Scientist: The target is stage III sporulation protein D from Eubacteriales, and the site is a mostly helical surface rich in charged residues. The binder is an antibody Fv.

Target sequence: MERWAYEYFRRCEIEERCKQEAEWLLDHPKDGVRKIAGEFCISKSQVHRDLHELKHIDDDLYIQCRNILRRHRRSR

Starting design: VH: QVQLVQSGAEVKKPGASVKVSCKASGYTFDDYDMHWVRQAPGQGLEWMGRIIDDTGYAKYAPRLQDRVTMTRDTSTSTVYMELSSLRSEDTAVYYCARDDSNTLDYWGQGTTVTVSS VL: DVVMTQSPLSLPVTLGQPASISCKSSQSLLSADGRNWLNWFQQRPGQSPRRLIYEGSNRGSGVPDRFSGSGSGTDFTLKISRVEAEDVGVYYCMQLKKSPYTFGQGTRLEIK

Computed backbone of the complex, before any changes:
Amino acid sequence: MERWAYEYFRRCEIEERCKQEAEWLLDHPKDGVRKIAGEFCISKSQVHRDLHELKHIDDDLYIQCRNILRRHRRSR
Amino acid sequence: QVQLVQSGAEVKKPGASVKVSCKASGYTFDDYDMHWVRQAPGQGLEWMGRIIDDTGYAKYAPRLQDRVTMTRDTSTSTVYMELSSLRSEDTAVYYCARDDSNTLDYWGQGTTVTVSS
Amino acid sequence: DVVMTQSPLSLPVTLGQPASISCKSSQSLLSADGRNWLNWFQQRPGQSPRRLIYEGSNRGSGVPDRFSGSGSGTDFTLKISRVEAEDVGVYYCMQLKKSPYTFGQGTRLEIK
Repeated sequence: MERWAYEYFRRCEIEERCKQEAEWLLDHPKDGVRKIAGEFCISKSQVHRDLHELKHIDDDLYIQCRNILRRHRRSR
Repeated sequence: QVQLVQSGAEVKKPGASVKVSCKASGYTFDDYDMHWVRQAPGQGLEWMGRIIDDTGYAKYAPRLQDRVTMTRDTSTSTVYMELSSLRSEDTAVYYCARDDSNTLDYWGQGTTVTVSS
Repeated sequence: DVVMTQSPLSLPVTLGQPASISCKSSQSLLSADGRNWLNWFQQRPGQSPRRLIYEGSNRGSGVPDRFSGSGSGTDFTLKISRVEAEDVGVYYCMQLKKSPYTFGQGTRLEIK
């Protein structure tokens, strides 16, 4: 596989994962990062990175997700 | 109590730039986004942009994106809006507004920018 | 862009009477989490805008209970149950669901 094709498909895969995590959070707005990590079989740190990457993919979706997580922080 | 205090009125010539400041106090600065909204004389409100996290990443209205830059300085709790290549239609009152979960709950007093030859 | 349309644009009202302002969006403002990203603002003469309503129906802090918001999706209404002299000004709806964020044209409320 050519390096440019690998990097292109890798980027598409990352973007799809970030969107799937975001959509899952919108459907389950009471869930925290730990539950998302369990659902997607990834670390909590990876969930944090994926949600931050979202602002470069779909920043309105990023803002919605961040607002949900900010509500959890205020409830503590 | 939350306060947003903006810099004073500006008079500019076409082609110049203007930089308006908005100093925040009374809350944890890094926990809230800031918007800039302007209002031409006798006209309605126009959204200009939003700083959407504490790293200073900003999103701009497409009509202004070539000419507007928004920045923040956490050490002084201040946000800035710079508009370049000014035109007469940029004459307006410019407002900063704090965002709390997609509502603009506190607004600055406004800064009048007049662009005239 | 999401177009926000207010009606009426001019609203003369007798003191003590109710007032009602409509705001319609060209796209649904209802998000997947069940929230409507619609805000109402009041701008009194010579002042900055002030938040009245967020998420379509929630009153902001310090907003009198004579103000209420209703509606969902594309159709929203701001009501003032009994207009007072201090209510004179321009009322704006604003969507905060999809950038660029957009305002309605404004409704100028005046006392007859």

Colleague: All structures and outcomes here are computed predictions, not measurements, and real binding may differ. Binder residues are marked HC or LC for heavy or light chain, and unmarked residues belong to the target. Numbering runs sequentially along each chain.

Scientist: What happens with HC D53->E and LC Y101->L together?

Colleague: The pair scores below the start. HC D53, in CDR-H2, forms a salt bridge with K55, and LC Y101, in CDR-L3, hydrogen-bonds to D60. Glutamate keeps the charge but reaches farther, while leucine lacks the hydroxyl. The variant cannot be placed reliably, and neither replacement can be singled out. The start remains the running best.

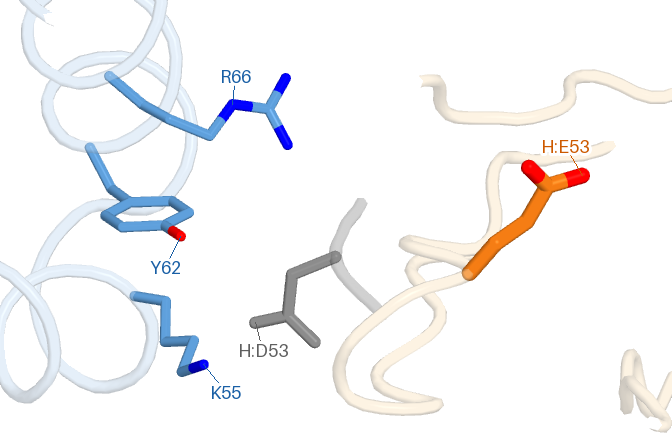
HC D53->E is overlaid on the earlier pose near K55, Y62 and R66, with the old side chain gray, the new orange and target residues blue. Only one of the repeated predictions is pictured each time, with dashes for its possible hydrogen bonds; the description keeps to bonds found in a majority of the models.

Scientist: And LC R35->Y, in CDR-L1?

Colleague: That is a predicted gain and becomes the running best. The arginine sits near the similarly positive R71, whereas tyrosine rests against it, probably trading repulsion for packing. LC D33 also gains contact with I68.

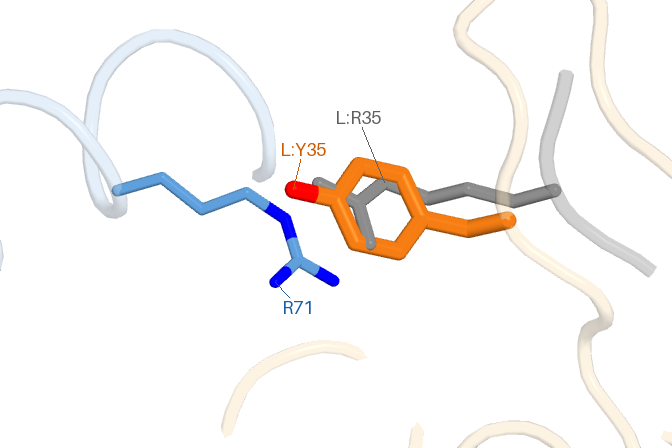
LC R35->Y is shown beside R71.

Scientist: How about HC Y57->W, in CDR-H2?

Colleague: It scores about level, so tyrosine stays. In the running best, tyrosine lies against H56; tryptophan meets K55 and D59 instead, apparently an even exchange.

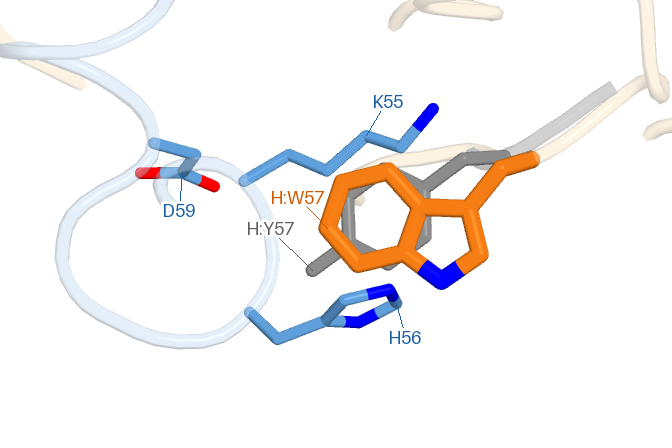
HC Y57->W appears with K55, H56 and D59.

Scientist: What does HC D33->Y do in CDR-H1?

Colleague: The variant is far less likely to bind, by the model, and is dropped. Aspartate forms a salt bridge with R66, which a bulky, neutral ring cannot replace. That may explain why no dependable arrangement emerges with tyrosine.

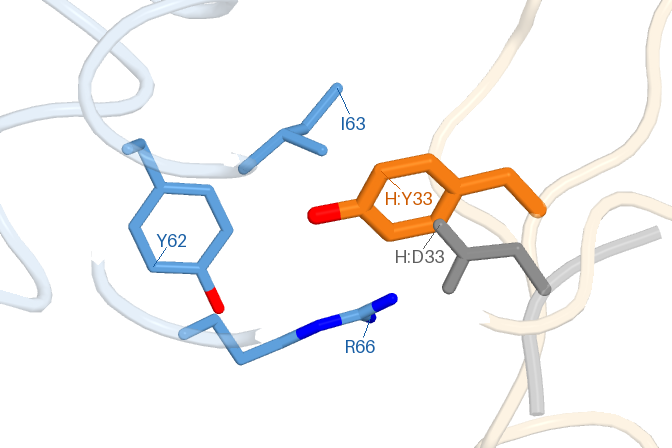
HC D33->Y is drawn with Y62, I63 and R66.

Scientist: And on the other chain, LC D33->A?

Colleague: It brings a large predicted loss, so aspartate stays. This CDR-L1 residue nestles against P29 and I68. Alanine may be too small to preserve that fit, though the variant's placement is too uncertain to tell.

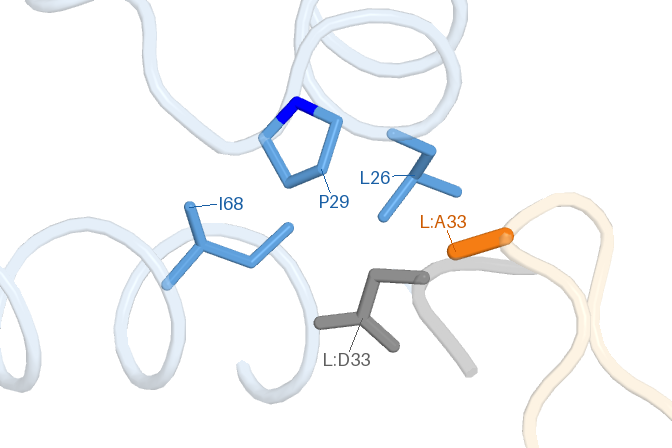
LC D33->A is shown with L26, P29 and I68.

Scientist: What comes of HC S101->L, in CDR-H3?

Colleague: It comes out far ahead in the prediction and is carried forward. Serine hydrogen-bonds to R74, while leucine lies against N67 and R71. Even polar side chains have carbon stems, and covering these probably outweighs the lost bond. HC K59 also gains a salt bridge with D60.

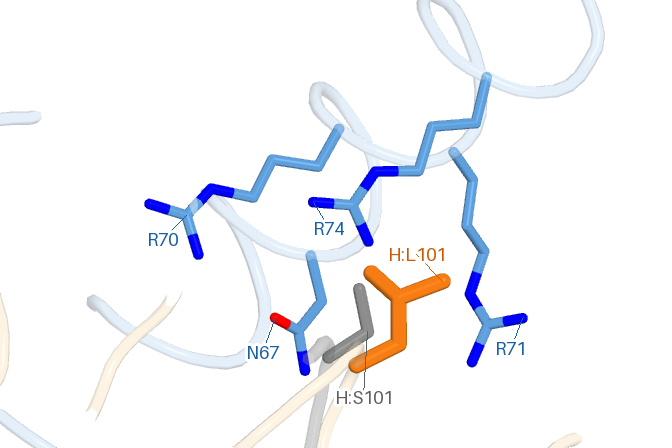
HC S101->L appears among N67, R70, R71 and R74.

Scientist: What about LC D33->F?

Colleague: It scores below the running best and is set aside. Phenylalanine touches P29 and I68 just as aspartate does, and LC Y101 gains a hydrogen bond to D60, so the contacts don't explain the loss.

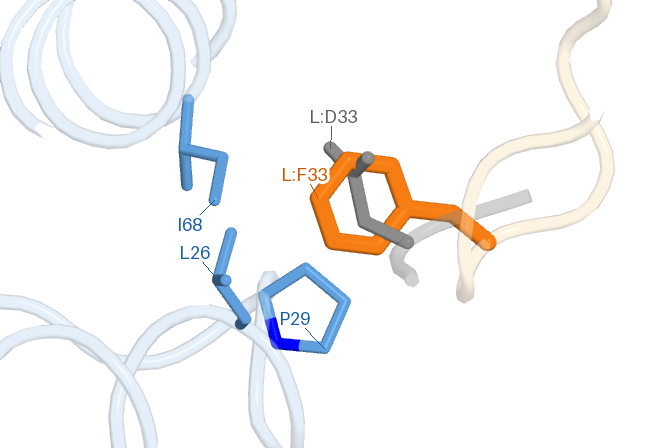
LC D33->F is drawn near L26, P29 and I68.

Scientist: This round pairs HC I52->Y with HC T55->D, both in CDR-H2. How does it fare?

Colleague: The pair is predicted to stabilize the complex, and both join the running best. Isoleucine contacts Y62 and I63, with a backbone hydrogen bond to R66. Tyrosine keeps that packing, extends it to K55 and hydrogen-bonds to D59 instead. Threonine has no consistent partner, whereas aspartate forms a salt bridge with K55.

Nearby, HC D54 gains a hydrogen bond to H52 and a salt bridge with K55. LC W37 now meets I63, while HC K59 loses its bridge to D60. Broader packing and negative charge around K55 may both help, but the replacements' shares cannot be separated.

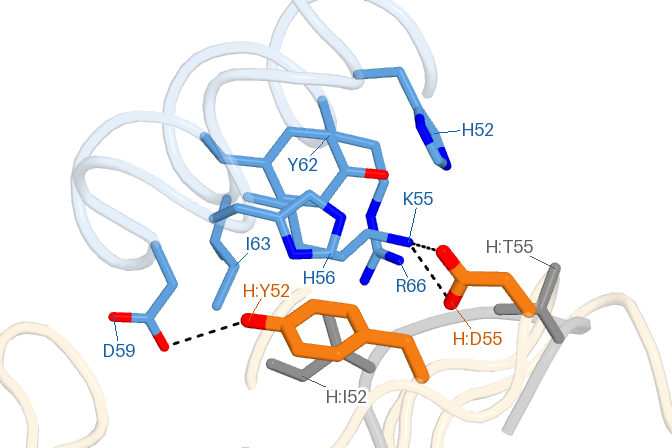
HC I52->Y and HC T55->D are shown with H52, K55, H56, D59, Y62, I63 and R66.

Scientist: And HC Y32->R, in CDR-H1?

Colleague: The prediction is essentially unchanged, and tyrosine stays. It only grazes R74. Arginine puts a like charge nearby, perhaps tolerated because the position is peripheral.

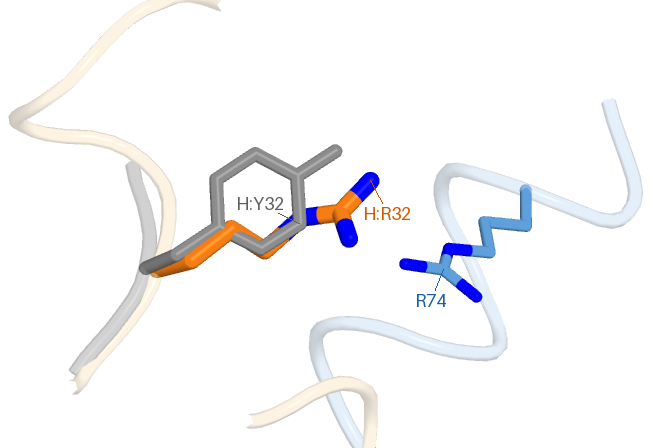
HC Y32->R appears beside R74.

Scientist: What about LC E55->K, in CDR-L2?

Colleague: That is predicted to destabilize the complex and is not kept. Glutamate's salt bridge with R71 gives way to neighboring positive charges, which probably repel. Although LC D33 picks up a bridge to R71, HC L101 shifts from R71 and R74 to R70.

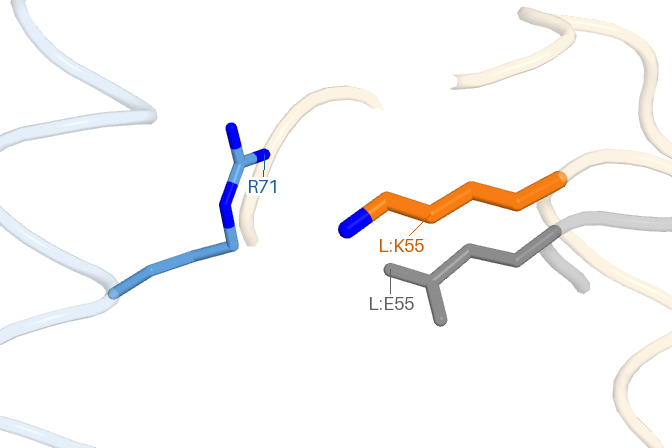
LC E55->K is drawn next to R71.

Scientist: How do HC L101->I and LC S99->P do together?

Colleague: They come out far behind in the prediction, and neither is retained. Isoleucine keeps leucine's contacts with N67 and R71 but exchanges R74 for R70. In CDR-L3, serine's backbone hydrogen bond to D60 becomes simple packing with proline. LC W37 loses I63 and Q64, while R74 gains a backbone hydrogen bond with HC D31 and contact with HC Y32. Proline's missing amide hydrogen or isoleucine's different branching could be responsible; this round cannot distinguish them.

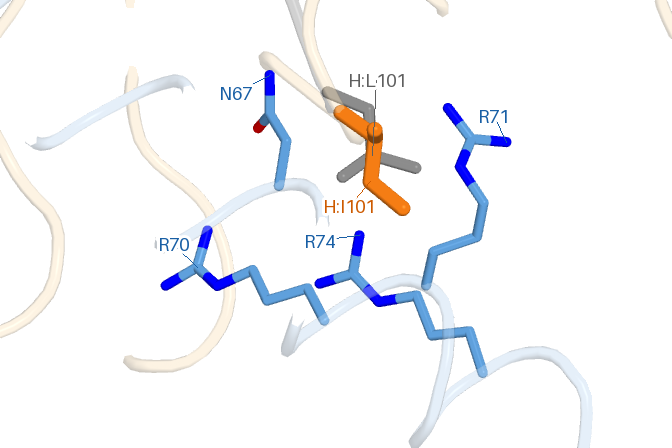
HC L101->I is shown among N67, R70, R71 and R74.

Scientist: And HC Y57->F?

Colleague: It is about as likely to bind, by the model, so the running best stands. Both rings lie against K55 and H56, suggesting the hydroxyl adds little.

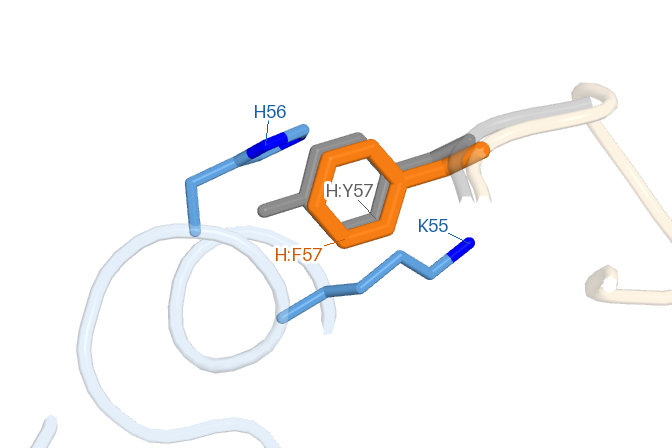
HC Y57->F appears with K55 and H56.

Scientist: What does LC K97->Y do in CDR-L3?

Colleague: It makes no real predicted difference and is not adopted. Lysine only brushes D60, and tyrosine skims D60 and Q64, probably too lightly to matter.

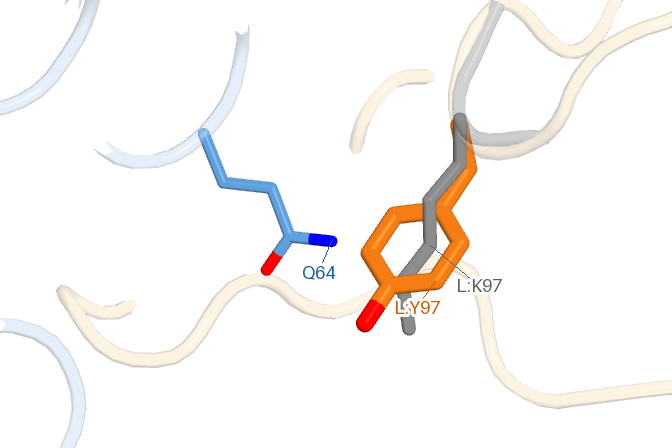
LC K97->Y is drawn near Q64.

Scientist: How about HC Y52->R?

Colleague: It is a predicted loss, so tyrosine stays. Arginine keeps Y62 and I63 and turns the D59 hydrogen bond into a salt bridge, but gives up K55 and approaches the positive R66. HC K59 loses its own bridge to D59. These costs seem to outweigh the new bridge and a hydrogen bond gained between LC S99 and D60.

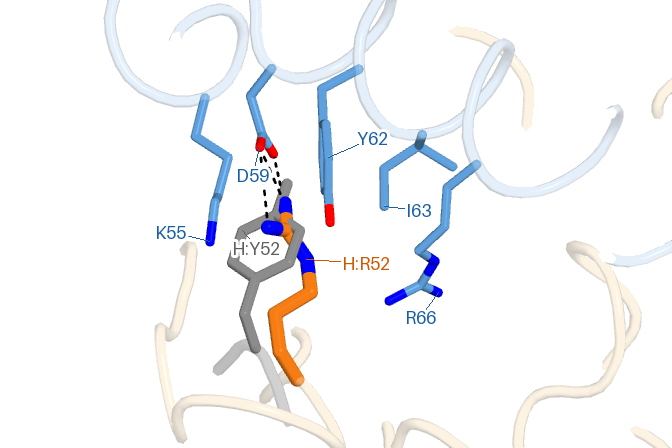
HC Y52->R is shown with K55, D59, Y62, I63 and R66.

Scientist: And HC N102->Y, in CDR-H3?

Colleague: It comes out behind in the prediction and is dropped. Asparagine hydrogen-bonds to N67, while tyrosine merely leans on it. HC L101 also moves from R71 and R74 to R70, suggesting the larger ring disturbs its neighbor.

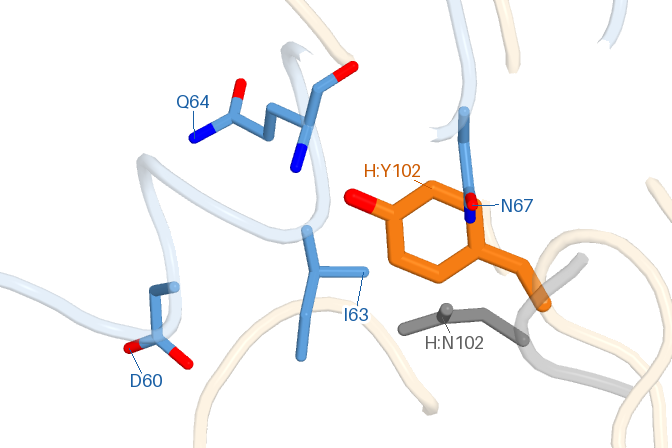
HC N102->Y appears with D60, I63, Q64 and N67.

Scientist: Which design ranks highest overall?

Colleague: The one combining LC R35->Y, HC S101->L, HC I52->Y and HC T55->D. It scores far above the start, and its interface is predicted with confidence.

Final design: VH: QVQLVQSGAEVKKPGASVKVSCKASGYTFDDYDMHWVRQAPGQGLEWMGRIYDDDGYAKYAPRLQDRVTMTRDTSTSTVYMELSSLRSEDTAVYYCARDDLNTLDYWGQGTTVTVSS VL: DVVMTQSPLSLPVTLGQPASISCKSSQSLLSADGYNWLNWFQQRPGQSPRRLIYEGSNRGSGVPDRFSGSGSGTDFTLKISRVEAEDVGVYYCMQLKKSPYTFGQGTRLEIK

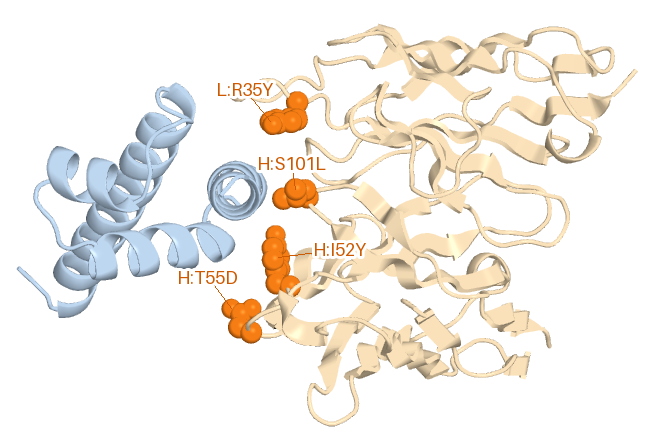
The whole final complex is shown with the target pale blue, the binder pale orange and side chains that differ from the start as orange spheres.

Scientist: So what does this target want from a binder?

Colleague: The predictions favor acidic side chains facing its positive residues: HC D33 at R66, LC E55 at R71, and HC D54 and HC D55 at K55. They also favor uncharged packing, with LC Y35 and HC L101 against R71 and HC Y52 over Y62 and I63, though the gain with HC Y52 is shared with HC D55. Small polar residues suit the hydrogen bonds from HC N102 to N67 and, less certainly, the LC S99 backbone to D60. LC D33 is preferred over alanine or phenylalanine, while HC position 57 accepts any of the aromatic rings tried.

The predictions argue against adding positive charge near R66 or R71, and against putting bulky rings where a short side chain already makes a salt bridge or hydrogen bond.